User: What is the target, and where does the binder sit on it?

Model: It is a DUF4279 domain-containing protein from Zooshikella ganghwensis. The site lies toward the end of the chain, where strands and loops flank a short helix. Every structure and outcome here is computed, with nothing measured in a laboratory.

User: The target sequence is: MIMKNSTVKTYFLVADFSISTDEVSKILCLKPSDCANKAEIKNNQIGEPFKVINSYWELSLSTDTDPDLENYIINLIDILKERSSNINNLQKIAPNSELNIMLNVTIKPNCSFPGLLLSPKHMKFLVEHNINLVIDFM

The starting design, a 77-residue minibinder, is: MRRRRVSITLRYDEEDRALRITQRVIDYDTGEYLEEETLEIPEDDLDDHLPLVFTVTEDEDGDLHLDISLRPEPRER

This is the structural model for those sequences.
């Protein structure tokens, strides 16, 4: 197969907030890739309507086939690092918000998965801003 | 076909001042957590265990297995 490595979707997720998604965007000075307020009606990928149970705000990077997972994390951290004060303000305004970096890794059958090395520099950024890292392998 | 998937969550606990690393084995179809293990690393010891190395392997049935290795020689400095 042309693609021998896993595919990765990487996004920054803000959850568990009661302010509007427009307010999150304004505070962060970032345009989300996807967002919805609680109770908003949206369609899933097969066209079925559903009511959003909890507000969410997502910023995703373009999906590609880079085999180095840390590059996905680094690129997202670089964007967030430029917004360090905005993230702090968001946490003051919406103290119950949960901040996550999400990696959804799809490992194709009989494909190898390169390891992931998470450097001290990047761990310290996550700790400083209380950002969780969640990696799902499927 | 995979019946299980694996997940890692790294979360800093401000109250305990510790990084929590949670490994989960999850039923692929239902999303139920089948197994859960948590390692806690105090913030003061964090540099002794970085970098973290994650590896994922696939067994004969196609199920994924996660191995998390802390730096093998954290005391060398």
């Amino acid at each position: 197969m042309i693609m021998k490595n896993s595919t990765v979707k990487t996004y920054f997720l803000v959850a568990d907030f009661s302010i509007s998604t427009d307010e999150v965007s304004k505070i962060l000075c970032l345009k989300p890739s996807d967002c919805a307020n609680k109770a908003e009606i949206k369609n899933n990928q097969i066209g079925e309507p559903f009511k959003v149970i909890n507000s969410y705000w997502e910023l995703s990077l373009s999906t590609d086939t880079d085999p180095d997972l840390e590059n996905y994390i680094i690129n997202l951290i670089d964007i967030l690092k430029e917004r360090s004060s905005n993230i702090n303000n968001l946490q003051k305004i919406a103290p119950n918000s949960e901040l996550n970096i999400m990696l959804n890794v799809t490992i194709k059958p009989n494909c190898s998965f390169p390891g992931l090395l998470l450097s001290p520099k990047h761990m310290k950024f996550l700790v400083e801003h209380n950002i969780n890292l969640v990696i799902d392998f499927m | 076909m995979r019946r299980r998937r694996v997940s890692i969550t790294l979360r800093y606990d401000e109250e305990d001042r510790a990084l929590r690393i949670t490994q989960r084995v999850i039923d692929y179809d239902t999303g139920e957590y089948l197994e859960e293990e948590t390692l806690e690393i105090p913030e003061d010891d964090l540099d002794d265990h970085l970098p973290l190395v994650f590896t994922v392997t696939e067994d004969e049935d196609g199920d994924l297995h996660l191995d998390i290795s802390l730096r093998p020689e954290p005391r060398e400095r």

Call the best design so far the template. What does the mutation L64→I do, in the binder's fifth strand?

Model: It is predicted to be very harmful. L64 rests against target I107, F137 and M138, whereas the isoleucine candidate has no reliable binding pose. Branching closer to the backbone may spoil the fit in this hydrophobic patch.

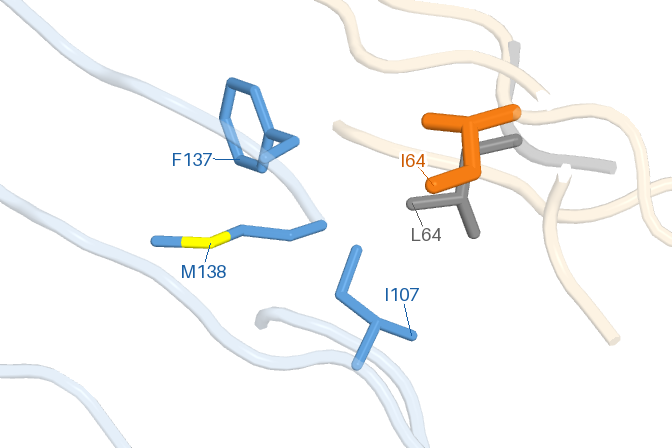
Binder L64→I near target I107, F137 and M138, with the old side chain gray, the new one orange and target residues blue. In every panel, a dashed line is a polar contact in that particular model; some don't hold up in repeat predictions, and the text doesn't count them.

User: What about R2→N, in the opening loop?

Model: The prediction is again very harmful. R2 hydrogen-bonds to the backbone of target I107 and lies against M138. With asparagine, which is probably too short to do both, the binder cannot be placed with confidence.

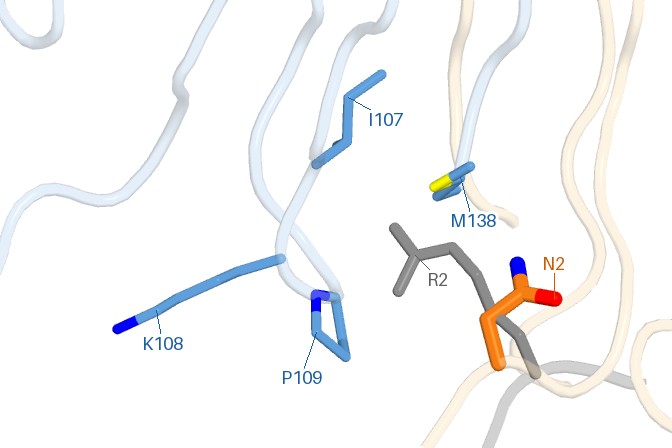
Binder R2→N with target I107, K108, P109 and M138.

User: And L19→A, in the second strand?

Model: That is predicted to do severe harm. L19 meets M123 on the target helix, and alanine leaves no dependable pose. Removing most of this side chain could weaken both that contact and the binder's own packing.

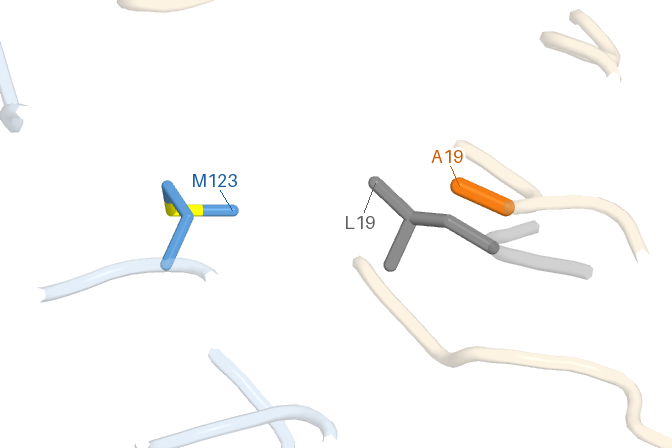
Binder L19→A beside target M123.

User: How does R5→I fare, in the first strand?

Model: It is predicted to be plainly harmful, though less so than the earlier mutations. R5 lies along target M138. Isoleucine might seem a good partner for methionine, yet the pose becomes uncertain, so hydrophobicity alone appears insufficient.

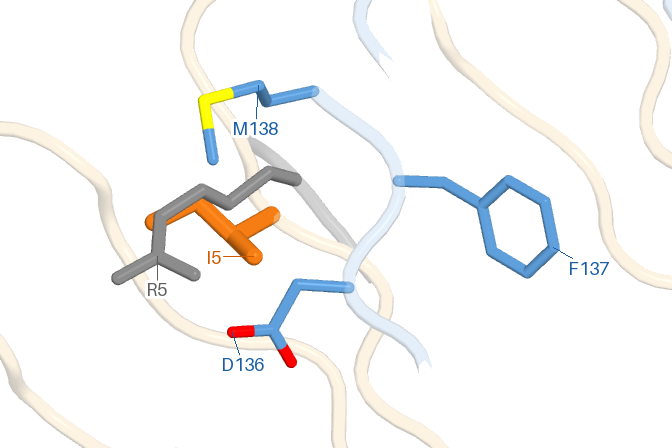
Binder R5→I near target D136, F137 and M138.

User: What happens with F54→Y, in the fourth strand?

Model: The candidate is predicted to be badly harmed. F54 pairs its backbone with target L116 and presses its ring against that residue. Tyrosine gives no trustworthy pose, perhaps because its extra hydroxyl is hard to accommodate in nonpolar surroundings.

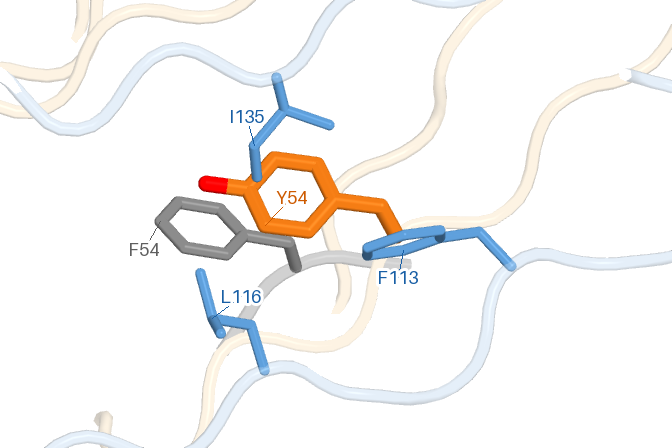
Binder F54→Y among target F113, L116 and I135.

User: And R5→H?

Model: Histidine is predicted to be very harmful. Where arginine contacts target M138, this candidate fails to settle into a clear pose. Like isoleucine, histidine may lack the reach this position needs.

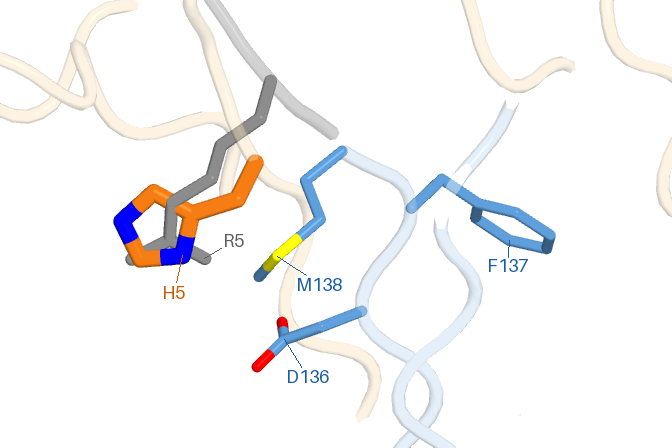
Binder R5→H, overlaid on the template's pose, with target D136, F137 and M138.

User: What does T9→D do, further along that strand?

Model: It comes out as strongly harmful in the prediction. T9 only grazes target L133 and V134, so its contacts hardly explain why the pose becomes unreliable. Aspartate is a poor strand former and may unsettle the edge that pairs with the target.

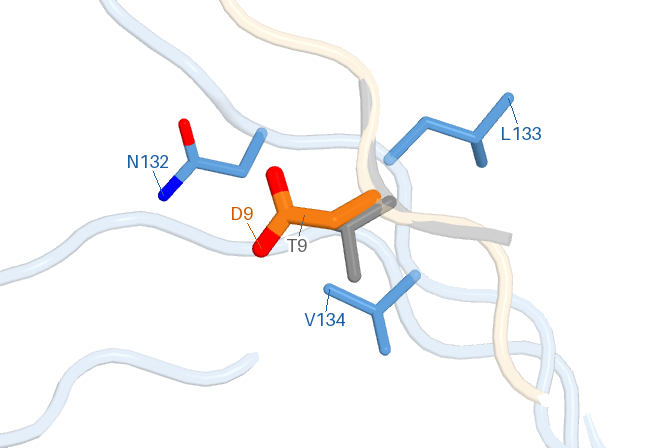
Binder T9→D opposite target N132, L133 and V134.

User: How about V6→Y/L19→E/Y28→I/R71→Y?

Model: Together they are predicted to be very harmful. In the template, V6 pairs with and leans on target F137, and L19 contacts M123, while the loop residues Y28 and R71 brush M138 and L117 respectively. No convincing pose remains. A charge beside M123 is a plausible problem, but no single mutation can be blamed.

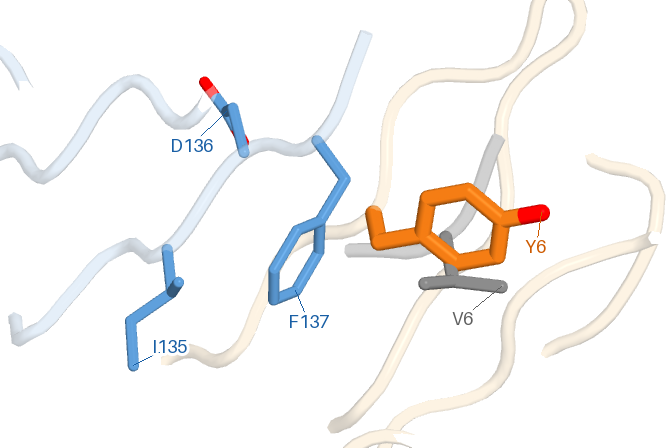
Binder V6→Y with target I135, D136 and F137.

User: And E14→Q, in a loop?

Model: This is predicted to be harmless, with no real gain. Glutamate skims target N130 and glutamine sits more firmly against it, suggesting that the charge matters little here. The starting design remains the template.

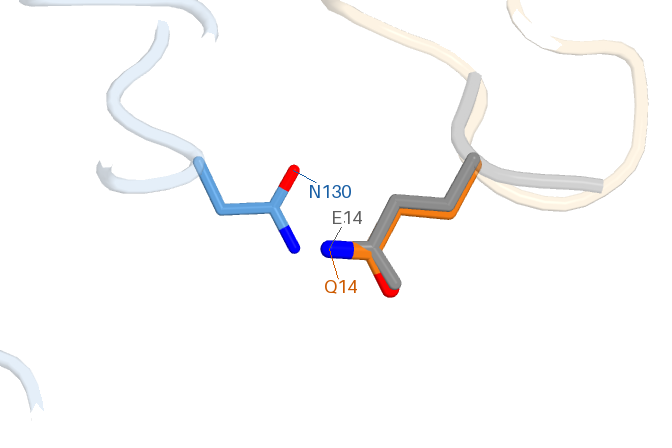
Binder E14→Q next to target N130.

User: What about Y28→R alone?

Model: It is predicted to be very helpful, and the candidate becomes the template. Both side chains only brush target M138, so the local contact doesn't explain the gain. Elsewhere, binder L19 and E43 now meet target V127, and binder L46 meets M123. Meanwhile binder L10 loses its packing on M123, and L50 on P120 and M123. The binder may be seated differently against the helix.

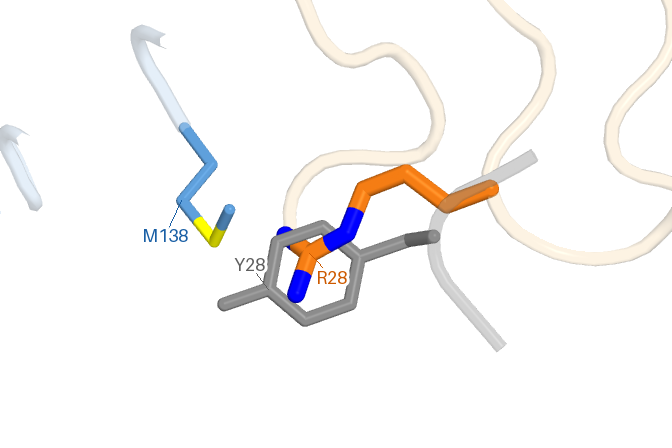
Binder Y28→R near target M138.

User: What does I8→L do, in the first strand?

Model: The predicted effect is very harmful. Leucine keeps the backbone hydrogen bond to target I135 and even adds side-chain contact with it. However, the helix contacts just gained by binder L19, E43 and L46 disappear, while L10 and L50 return to the helix. Isoleucine's branching may hold the strand in a better arrangement.

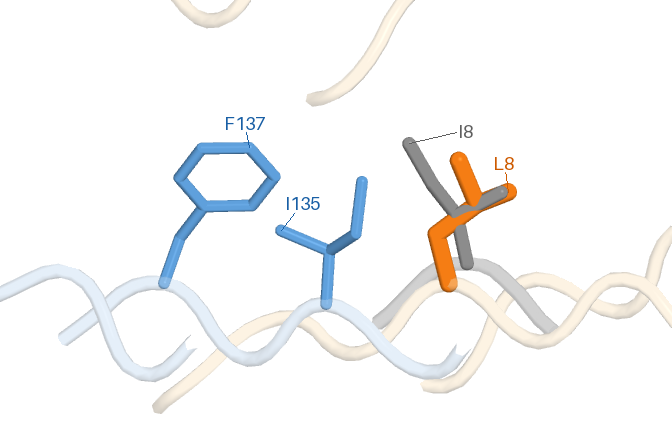
Binder I8→L with target I135 and F137.

User: And R5→Y/S7→R/D29→A/F54→V?

Model: This set is predicted to be clearly helpful, and it carries forward as the template. R5, which by now forms a salt bridge with target D136, gives way to a tyrosine lying across D136 and M138. At position 7, serine's hydrogen bond to D136 becomes an arginine salt bridge, with added packing on V134 and D136. V54 keeps its backbone pairing and side-chain contact with target L116, but lacks phenylalanine's reach to L118. Position 29 has no steady target contact either way.

Elsewhere, binder R2 gains a hold on target M138 and I8 meets F137, while a few contacts, including binder L19 with V127, are lost. Moving the salt bridge may free position 5 for a broad ring, but credit belongs to the whole set.

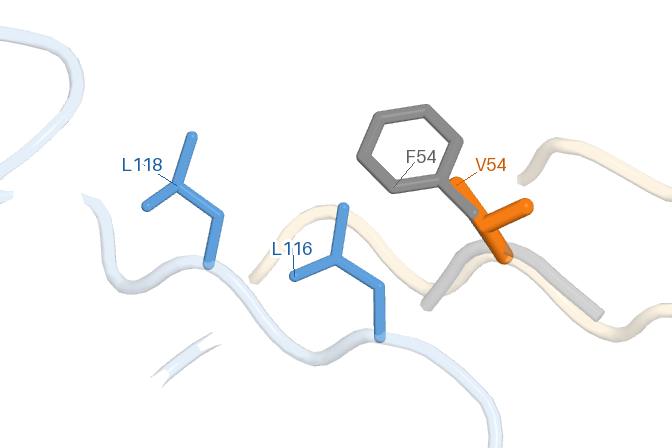
Binder F54→V beside target L116 and L118.

User: How does R2→K/I41→M/L64→M/L66→Y fare?

Model: That combination is predicted to be highly harmful. K2 keeps the hydrogen bond to target I107's backbone but loses the one to M138's. M64 abandons leucine's contacts with F137 and M138. In the third strand, M41 sits closer against target M123 than isoleucine does, and Y66 contacts F137 as leucine does. A looser grip on the target's chain end is a likely cause, though the mutations cannot be separated.

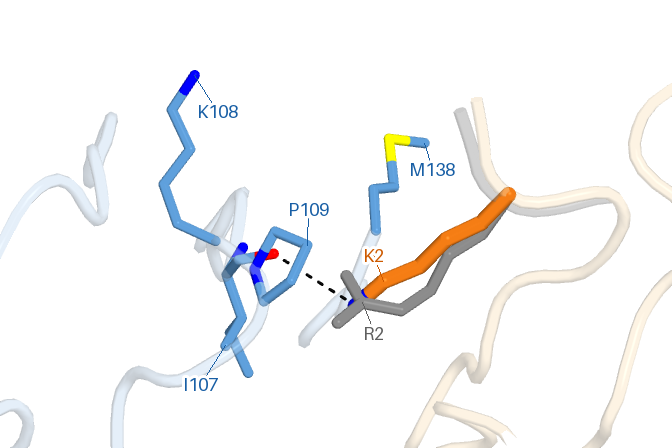
Binder R2→K with target I107, K108, P109 and M138.

User: What about P51→Q, just before the fourth strand?

Model: It is predicted to be harmless, leaving the template unchanged. Proline's packing on target L117 gives way to glancing contacts with L117 through P120 and with M123. Gains elsewhere, including a salt bridge from binder D48 to target K124, seem to balance losses along the helix.

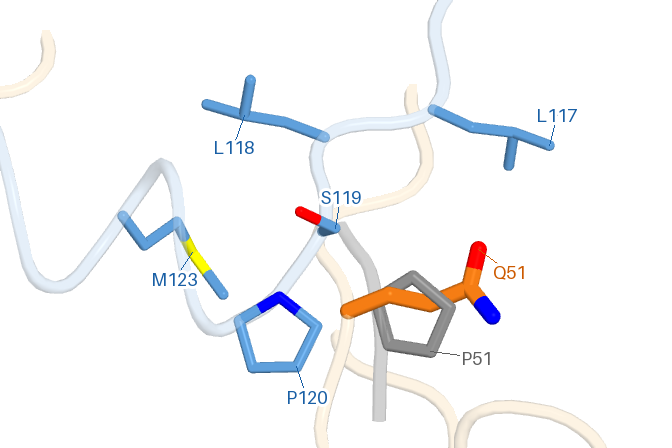
Binder P51→Q near target L117, L118, S119, P120 and M123.

User: And R7→Y/L10→S/Y12→H/H49→Y?

Model: Severe harm is predicted, with no credible pose. The mutations remove R7's salt bridge to target D136 and put smaller, more polar groups where L10 meets L133 and Y12 meets V127. H49 only skirts target P120. The first-strand changes are the likelier culprits, but none is isolated.

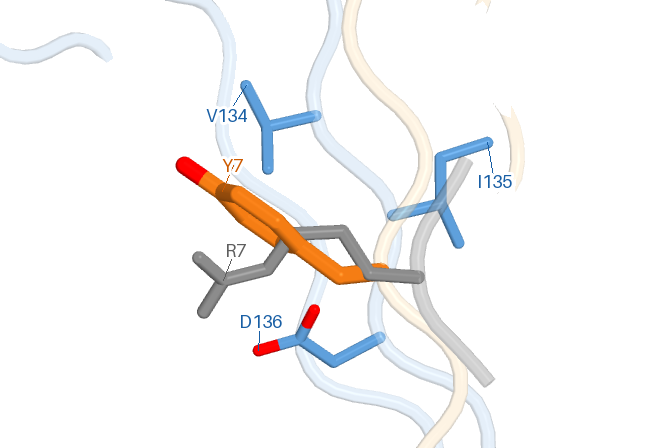
Binder R7→Y, overlaid on the template's pose, with target V134, I135 and D136.

User: What does L10→Y do alone?

Model: It is predicted to be very harmful. Tyrosine preserves leucine's backbone pairing and packing with target L133 and extends to L118, but binder V54 loses its packing on L116. The larger, hydroxyl-bearing ring may crowd this hydrophobic space.

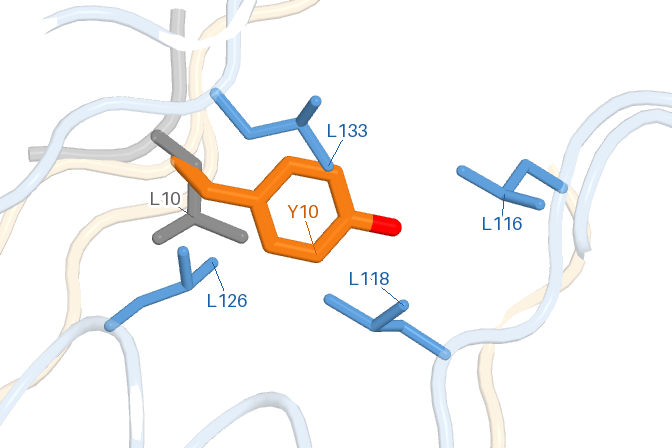
Binder L10→Y among target L116, L118, L126 and L133.

User: And I8→Y?

Model: The prediction marks it as strongly harmful. The backbone bond to target I135 survives, but the side chain packs against I135 instead of F137. Binder L10 also loses its packing on L133, and E43 on V127. As with leucine, giving up isoleucine's shape seems to disturb contacts some distance away.

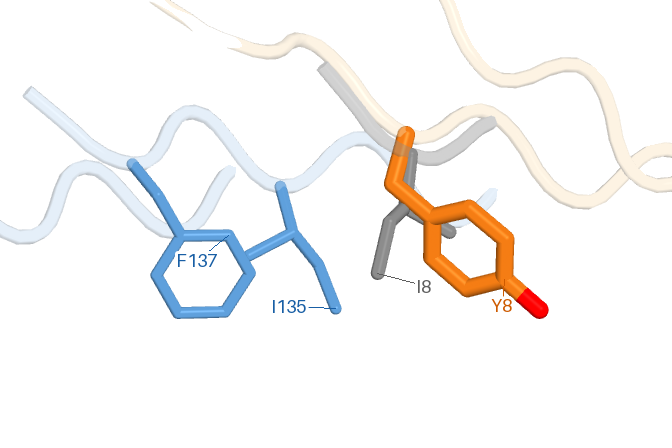
Binder I8→Y with target I135 and F137.

User: What about L50→N, in the loop after the binder's helix?

Model: That is predicted to be harmless, with essentially no change, so the template stays. Leucine and asparagine both make only faint contact with target P120 and M123, which probably explains why a polar group is tolerated.

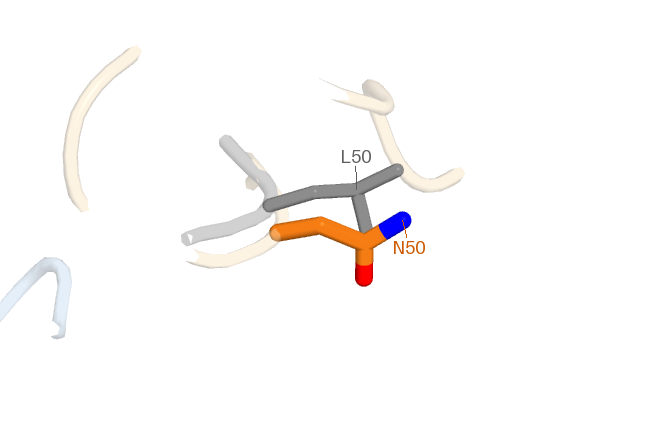
Binder L50→N, with no target residue close enough to be drawn.

User: Which design is best overall?

Model: The one carrying R5→Y/S7→R/Y28→R/D29→A/F54→V. It is predicted to be far better than the start, with a confidently modelled interface.

Its sequence is: MRRRYVRITLRYDEEDRALRITQRVIDRATGEYLEEETLEIPEDDLDDHLPLVVTVTEDEDGDLHLDISLRPEPRER

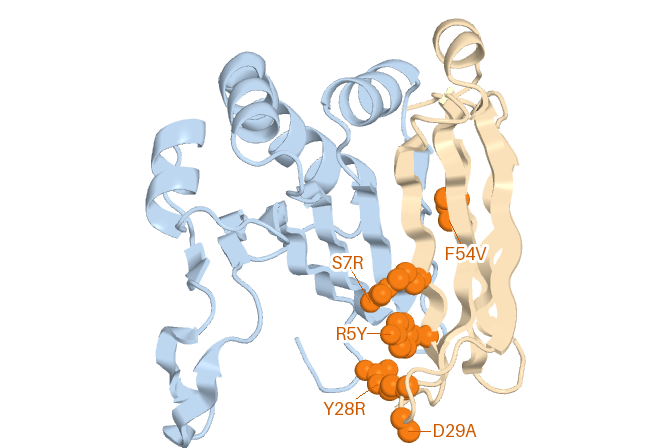
The final complex, with the target pale blue, the binder pale orange and side chains that differ from the start as orange spheres.

User: So what does this target want from a binder?

Model: The predictions favor backbone pairing along two target strands: binder positions 6, 8 and 10 with F137, I135 and L133, and positions 52 and 54 with L118 and L116. Between them, they favor closely fitted hydrophobic side chains, with isoleucine at 8, leucine at 10 and 64, and valine or phenylalanine at 54. On the target helix, binder L19 and L46 cover M123, Y12 covers V127, and D47 pairs with K124.

Near the target's chain end, they favor arginine at 2 for backbone hydrogen bonds, a long or broad side chain at 5, and an arginine able to reach D136. Arginine at 28 gives the largest predicted gain, for reasons its own contacts leave unclear.

The predictions argue against tyrosine at 8, 10 or 54, swapping leucine and isoleucine at 8 or 64, shortening 2 or 19, isoleucine or histidine at 5, and aspartate at 9. Loop positions 14, 50 and 51 tolerate the polar replacements tried, without predicted benefit.